Biochemist: Which surface of the target does this minibinder cover?

Structural biologist: The target is a phospholipase D from a Chloroflexota bacterium. The binder lays two helices across a partly hydrophobic face of its sheet and pairs a strand with the sheet's edge. Every structure and every effect on binding we discuss is computed, not measured.

Biochemist: The target sequence is: MSSAVGQTAPGDEIRQMLEAAFAAATHRILAEIYTLTDARIVAELVAAHKWGLDVRVVLDPNQAYNLRSARMLRSAGVSVRWYPVPPGVLLHAKVGLFDDTLVVGSANWTVSGLGVNHELDIKTQDPQAVAAYGSRFETDWTRSNV

The starting binder is: MKLEADSITLEELTEYLRRVIGKNDFPTDEEKREDYRNSLRAIRDLFELVRENGSTNLEVYVRDPDEDE

Predicted structure:
């Protein structure tokens, strides 16, 4: 049983948790993200892909800030797709599935979400939650546009 | 701040969500406000699912700069 009280490093405990999940992953990283602009996270996704992990990213197609990150990921060979939103609707997910560790939260994968804003993220390895979100990802992936 | 699932109730989590997320200053950006509302729903749904499964395998990470004083 791990300690319930984490170190209160200023402004970065969510980032530290997320980056630790990247470091621990050995098989897959499946992500659905409303806004992905953080350069360190893009580098982590690229690195995981280069190491042979199953890396797939679904992004909101109407968030213009995603265009640069998508180009960087694709140029490195990472599979990126666009969530098929109806007009006026947005993909609001901030979900990462790292092997059997699921992270869901309010923090977009941006400098402000991972270091500045008031945010809350949940991490779990509960098998039923992992299975449910894995299935949701596969469905969303199948429906998402290249 | 990190919290273990067995140290917090759904009601306490809801209050943390409302208090912490409500401090973000997006007064004229309805798109960002909707984004946070959907995120809160997703977080609550996941918390509830894990707790209904009888699991304590759930960690909650909160950034609340005002509480760092």
């Amino acid at each position: 049983m791990s300690s319930a009280v984490g170190q209160t490093a200023p402004g970065d405990e969510i980032r530290q948790m997320l980056e630790a999940a990247f470091a621990a992953a050995t098989h897959r990283i499946l992500a659905e993200i409303y806004t992905l602009t953080d350069a360190r996270i893009v580098a982590e996704l690229v690195a995981a892909h280069k190491w042979g992990l199953d890396v797939r990213v679904v992004l909101d197609p109407n968030q213009a800030y995603n265009l640069r990150s998508a180009r960087m990921l694709r140029s490195a060979g990472v599979s990126v797709r666009w969530y098929p939103v109806p007009p006026g609707v947005l993909l609001h997910a901030k979900v990462g599935l790292f092997d059997d560790t699921l992270v869901v939260g309010s923090a977009n994968w941006t400098v402000s979400g991972l270091g500045v804003n008031h945010e809350l993220d949940i991490k779990t390895q509960d098998p039923q939650a992992v299975a449910a979100y894995g299935s949701r990802f596969e469905t969303d992936w199948t429906r998402s546009n290249v | 701040m990190k919290l273990e699932a067995d140290s917090i109730t759904l009601e306490e989590l809801t209050e943390y969500l409302r208090r912490v997320i409500g401090k973000n200053d997006f007064p004229t950006d309805e798109e960002k406000r909707e984004d946070y509302r959907n995120s809160l729903r997703a977080i609550r749904d996941l918390f509830e699912l894990v707790r209904e499964n009888g699991s304590t395998n759930l960690e909650v990470y909160v950034r609340d700069p005002d509480e760092d004083e």

What happens with the binder mutations D35E+L58G?

Structural biologist: D35, in the second helix, forms a salt bridge with target K94 and hydrogen bonds with H92 and N108. L58, in the pairing strand, rests on target I122. Predicted binding is much weaker, and no reliable pose emerges. Glycine probably removes packing and loosens the strand, though the longer acid may also fit poorly.

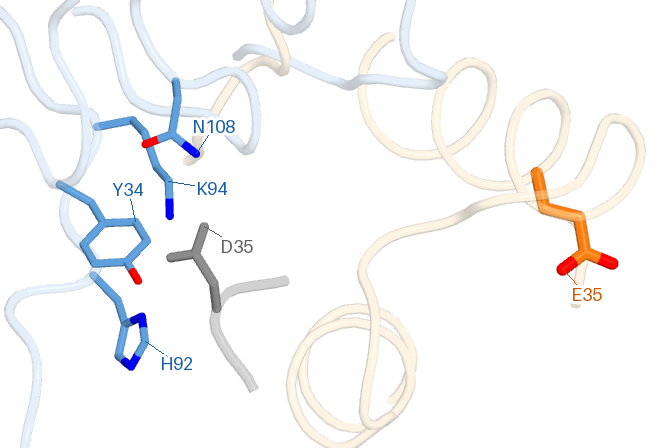
D35E overlaid on the earlier pose near target Y34, H92, K94 and N108, with the old side chain gray, the new one orange and target residues blue. Only one of the repeated predictions is pictured each time, with dashes for its possible hydrogen bonds; a bond that most other predictions lack is treated as absent in the text.

Biochemist: And F47I+N57Q, again on the starting design?

Structural biologist: F47, in the second helix, touches target I122, while loop residue N57 hydrogen-bonds to T124 and Q125. This variant is expected to be a weaker binder. Isoleucine still reaches I122, but glutamine keeps only the backbone bond to T124, perhaps being too long to fit against Q125.

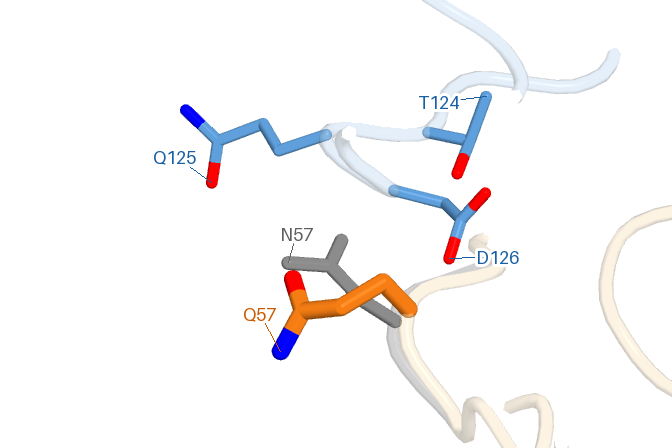
N57Q beside target T124, Q125 and D126.

Biochemist: What about E34I+L46P+N57H?

Structural biologist: Binder E34 grazes target H92, L46 sits against L102, V104, I122 and T124, and N57 holds T124 and Q125. The variant is far less likely to bind, by the model, which cannot place it confidently. Proline lacks a backbone NH and may disrupt the second helix, although it isn't tested alone.

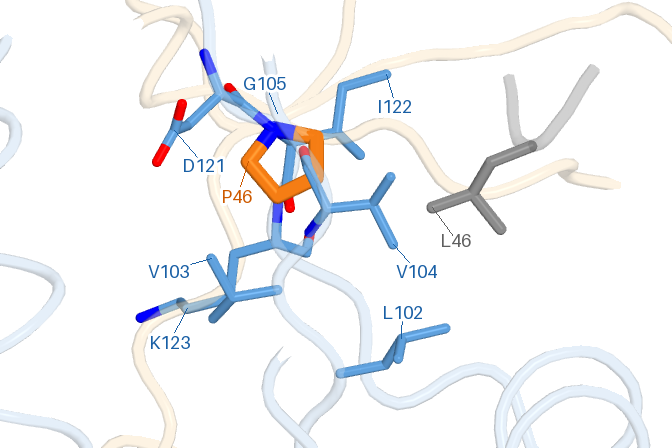
L46P overlaid on the earlier pose near target L102, V104 and I122.

Biochemist: How does N53R+V62I fare?

Structural biologist: N53, late in the second helix, hydrogen-bonds to target D126 and Q128, and strand residue V62 contacts L120. The variant is predicted to bind more tightly and becomes the current lead. Arginine makes a salt bridge with D126 and keeps the bond to Q128, while isoleucine stays on L120. Either the charge pairing or the extra hydrophobic bulk could be responsible.

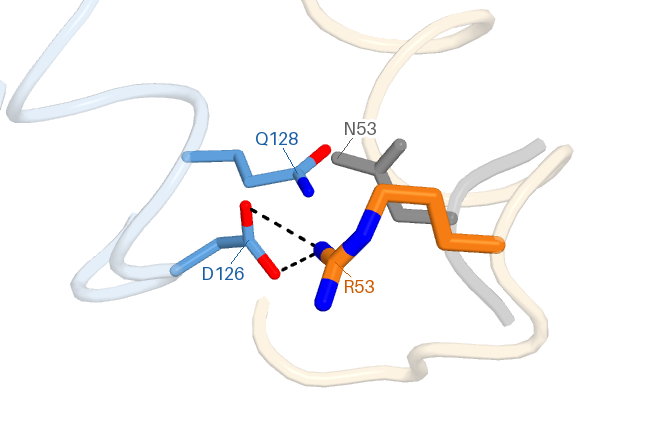
N53R with target D126 and Q128.

Biochemist: With those two carried forward, what does K2R+D45E+Y61T do?

Structural biologist: K2, in the first strand, bonds through its backbone to target E13, and D45 has no lasting target contact. Y61 lies on target E13 and M17 and pairs with the D121 backbone. Predicted binding is much weaker. R2 only brushes E13, and E45 stays off the target. Threonine keeps the pairing but exchanges M17 for I14, so the ring's coverage may be missed.

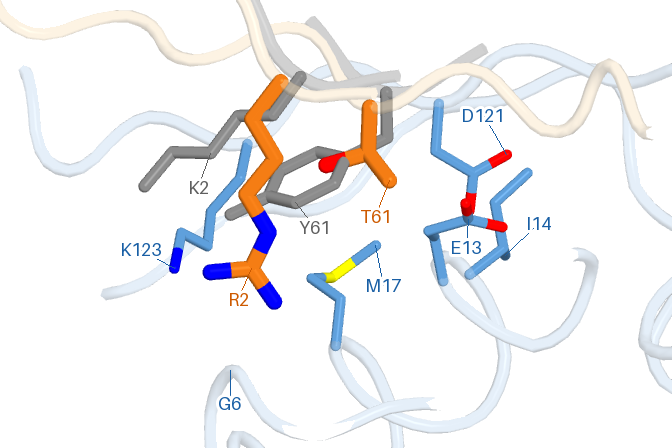
Y61T and K2R with target E13, I14, M17 and D121.

Biochemist: What follows from V20Q+D64N?

Structural biologist: V20, in the first helix, nestles against target H118 and E119, and D64, just past the pairing strand, hydrogen-bonds to H118. We expect a much weaker binder. Asparagine preserves that bond, but glutamine hardly reaches H118 and leaves E119. A compact nonpolar side chain probably suits position 20 better, though the lost charge at 64 could also matter.

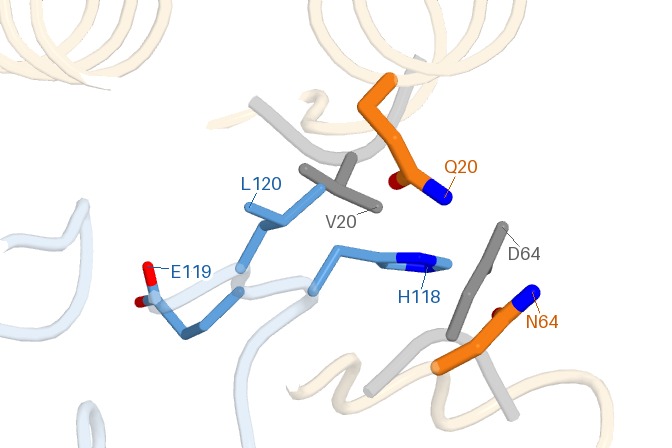
V20Q and D64N near target H118, E119 and L120.

Biochemist: And two aromatics, L49F+N57Y?

Structural biologist: L49, in the second helix, meets target Q128 and A129, and N57 bonds to T124 and Q125. This variant is predicted to bind more weakly. Phenylalanine has the same partners, and tyrosine keeps backbone bonds to both target residues while also touching D126. Some contacts shift elsewhere, but they offer no clear explanation.

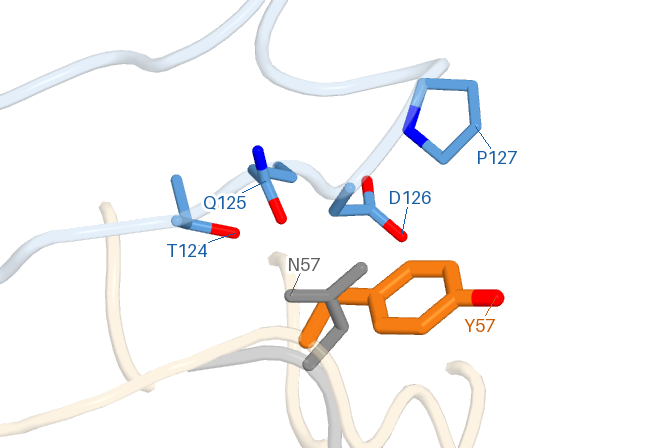
N57Y beside target T124, Q125, D126 and P127.

Biochemist: What does the model make of N24H+I43M+R63Q?

Structural biologist: Loop residue N24 bonds to the backbone of target H118, and I43, in the second helix, covers G105, L120 and I122. R63, in the pairing strand, forms a salt bridge with target D12 and bonds to the backbones of G113, L114, N117 and E119. Binding becomes far less likely, by the model, with no dependable pose. Three well-connected positions change together, so none can be singled out.

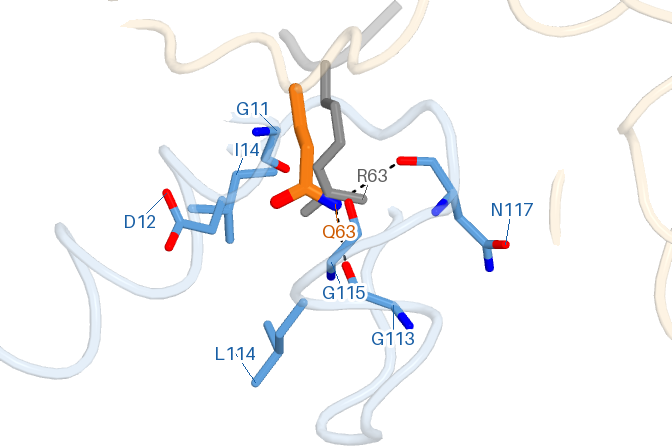
R63Q near target D12, G113, L114 and N117.

Biochemist: How about L46V+P65F?

Structural biologist: L46 contacts target L102, V104, I122 and T124, and P65, in the binder's tail, touches H118. Predicted binding is stronger, making this the current lead. Valine retains only L102 and I122, while phenylalanine reaches target P10 and bonds to H118 through its backbone. The ring's added surface may outweigh the packing lost at 46, but the effects aren't separated.

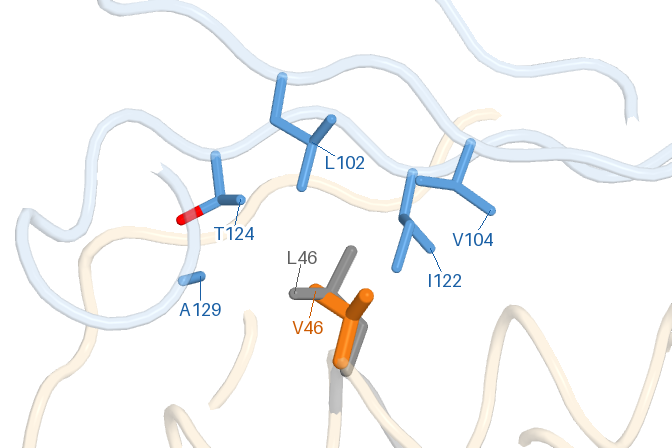
L46V among target L102, V104, I122 and T124.

Biochemist: Building on that, what about V50L+Y61V?

Structural biologist: V50, in the second helix, lies against target D126. Y61 spans E13, M17 and K123 and pairs with D121. The variant is expected to be a much weaker binder, and its placement is uncertain. Leucine might crowd D126, while valine offers less surface than the ring.

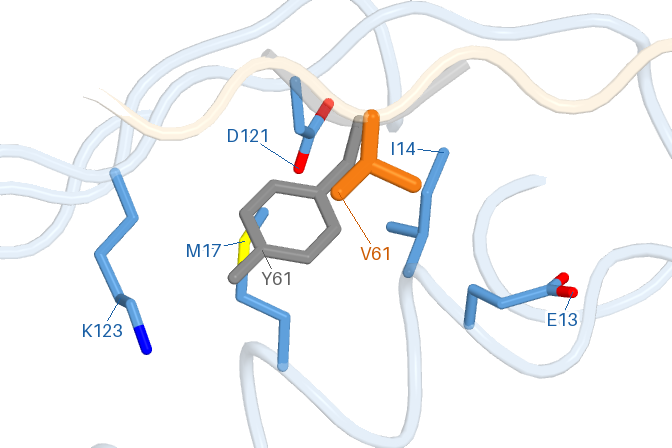
Y61V near target E13, I14, M17, D121 and K123.

Biochemist: And if the combination is N57D+Y61V?

Structural biologist: Y61 starts with those same contacts, and N57 bonds to target T124 and Q125 and touches D126. Predicted binding is weaker. Aspartate keeps both bonds but no longer touches D126, possibly through charge repulsion. Valine keeps the pairing and gains I14, but loses K123. Since it yields a pose here, V50L may have contributed to the previous variant's larger drop.

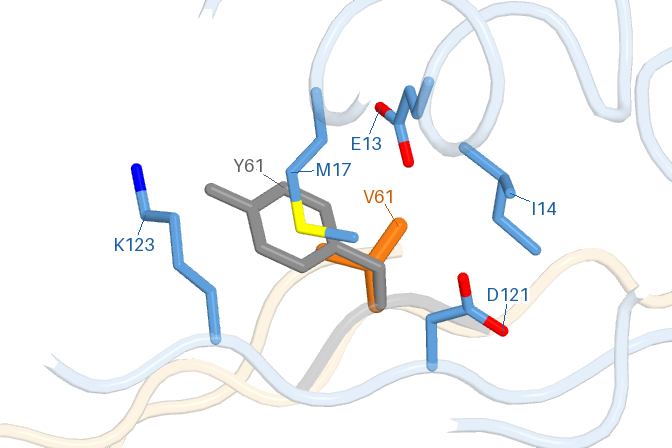
Y61V with target E13, I14, M17, D121 and K123.

Biochemist: What happens with K23N+S55H+R63Y?

Structural biologist: K23, in the first helix, leans on target H118, and loop residue S55 hydrogen-bonds to D126. R63 bonds to several backbone groups, including G11, G113 and N117. The variant is predicted to bind far more weakly, without a trustworthy pose. A rigid tyrosine may be unable to reproduce those bonds, though the other mutations could share the blame.

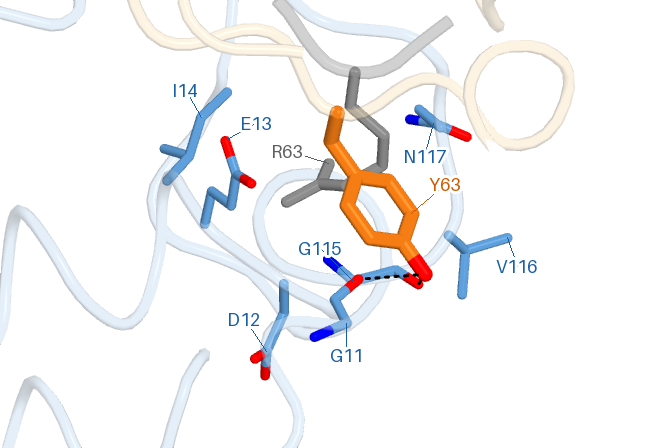
R63Y near target G11, I14, G115 and N117.

Biochemist: And K23Y+F47Y+L58K?

Structural biologist: K23 contacts target H118, F47 now only skims I122, and L58 covers I122 and T124. By the model, this one is much less likely to bind, and it finds no convincing pose. Lysine would put a charge against hydrophobic I122. That fits the earlier glycine variant in suggesting that 58 prefers nonpolar bulk, though neither isolates it.

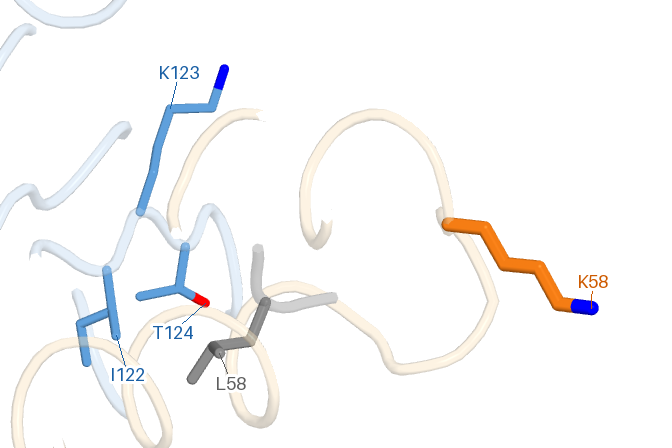
L58K overlaid on the earlier pose near target I122, K123 and T124.

Biochemist: What do the hydroxyls of V20T+F65Y do?

Structural biologist: V20 touches target H118 and E119, while F65 rests on P10 and bonds to H118 through its backbone. A weaker binder is expected. Threonine loses E119, as glutamine did. Tyrosine touches H118 and bonds to the V116 backbone, but leaves P10. The new polar bond apparently does not repay the lost packing.

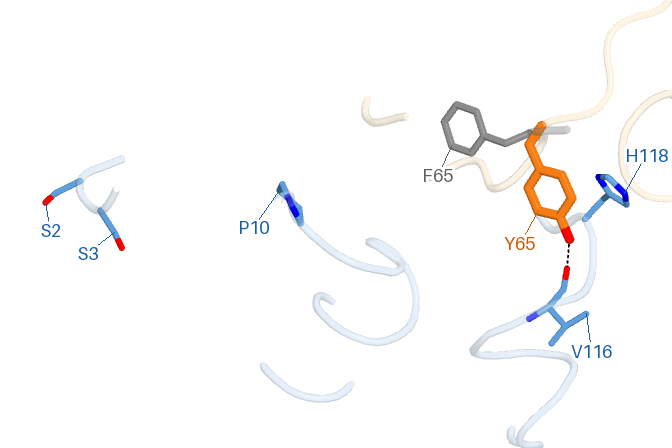
F65Y with target P10, V116 and H118.

Biochemist: How does N38Q+I62T compare?

Structural biologist: N38, in the second helix, touches target H92, and I62 sits on L120. Predicted binding is weaker. Glutamine still meets H92, whereas threonine trades L120 for a hydrogen bond to the E119 backbone. Giving up that hydrophobic contact is the likelier cost.

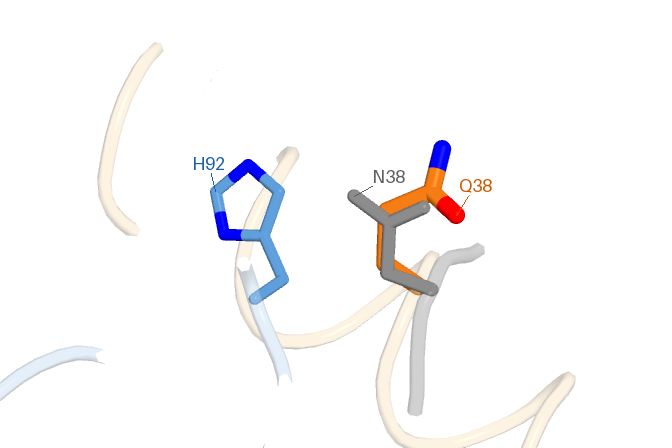
N38Q beside target H92.

Biochemist: What about R53L+E59D+F65M?

Structural biologist: R53 engages target D126 and Q128, E59 pairs with the K123 backbone and forms a salt bridge with its side chain, and F65 covers P10. The variant is predicted to bind much more weakly, and no pose is secure. Leucine cannot make a salt bridge, aspartate is a poor strand former, and methionine lacks the ring. Any of these could contribute.

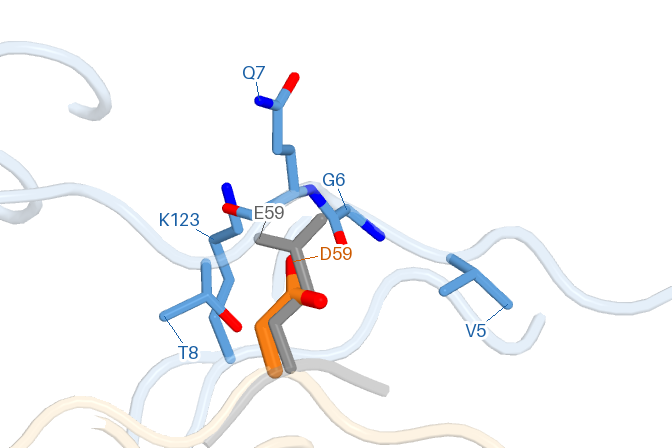
E59D near target Q7, T8 and K123.

Biochemist: And K2I+E59I+R63Q?

Structural biologist: K2 now has little contact with target E13, E59 holds K123 by backbone and charge, and R63 bonds to the backbones of G11, G113, L114, N117 and E119. This is expected to be a stronger binder, and it becomes the current lead. I2 settles on E13. I59 gives up the salt bridge but keeps the pairing, which a beta-branched side chain may stabilize, and binder Y61 gains a hydrogen bond to K123. Q63 retains the bonds to G113, N117 and E119. Glutamine is therefore tolerated here, which points toward N24H or I43M in the earlier R63Q variant, although the background differs.

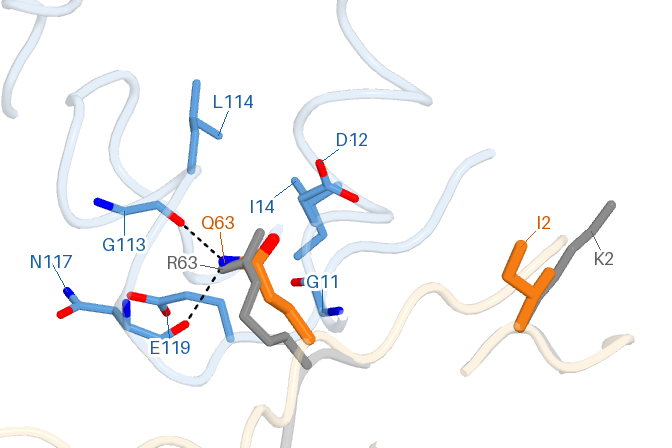
R63Q and K2I with target G11, I14, G113, N117 and E119.

Biochemist: From there, what does L49I+Y61V+Q63E give?

Structural biologist: L49 meets target Q128 and A129. Y61 covers E13, M17 and K123, with a hydrogen bond to K123, and Q63 bonds to G113 and N117. Predicted binding is much weaker. Isoleucine keeps its partners, but valine again loses K123. Glutamate turns from G113 and N117 toward the backbone of target residues 12 to 14, plausibly because it cannot donate hydrogen bonds as glutamine does.

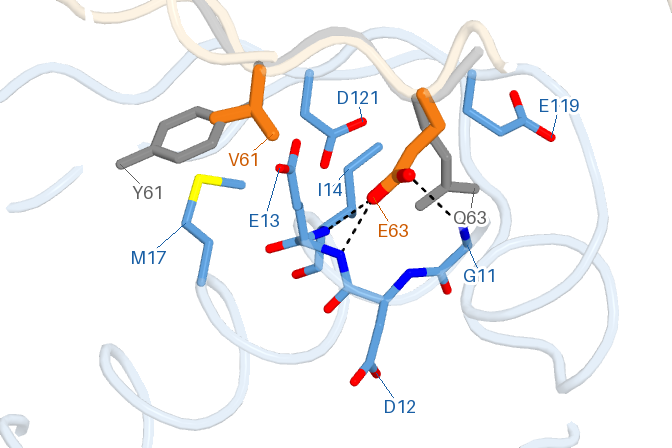
Q63E and Y61V with target D12, E13, I14, M17 and D121.

Biochemist: Which design is best overall?

Structural biologist: The one carrying K2I+L46V+N53R+E59I+V62I+R63Q+P65F. It is predicted to bind much more tightly than the starting design, with a confidently modelled interface.

Its sequence is: MILEADSITLEELTEYLRRVIGKNDFPTDEEKREDYRNSLRAIRDVFELVRERGSTNLIVYIQDFDEDE

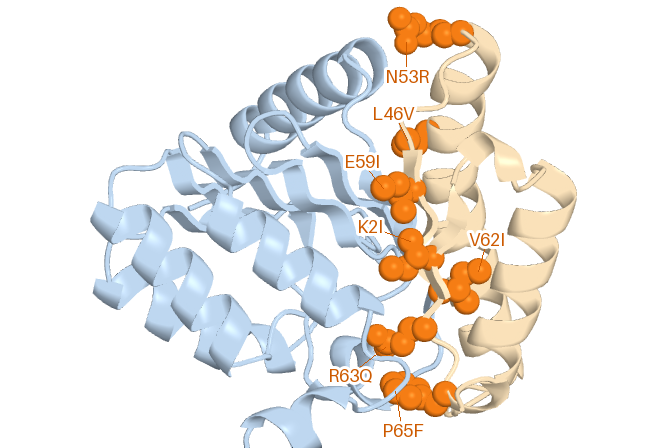
The final complex, with the target pale blue, the binder pale orange and side chains that differ from the start as orange spheres.

Biochemist: So what does this target want from a binder?

Structural biologist: The predictions favor a strand whose backbone at binder positions 59, 61 and 63 pairs with target K123, D121 and E119. Beside it, nonpolar binder residues L13, L17, I43, V46, L58, V60 and I62 cover the patch formed by target L102, L120 and I122.

Around that core, they favor tyrosine at binder position 61 across target M17 and K123, and a flexible hydrogen-bond donor such as glutamine at 63. The preferred design also has valine at 20 against target H118 and E119, phenylalanine at 65 on P10, aspartate at 35 facing K94, arginine at 53 facing D126, and asparagine at 57 beside Q125. Position 59 can do without its charge.

They disfavor proline in the second helix, glycine or lysine at 58, polar side chains at 20 or 62, small ones at 61, and tyrosine or glutamate at 63. Because the mutations always come in groups, each of these preferences remains an inference.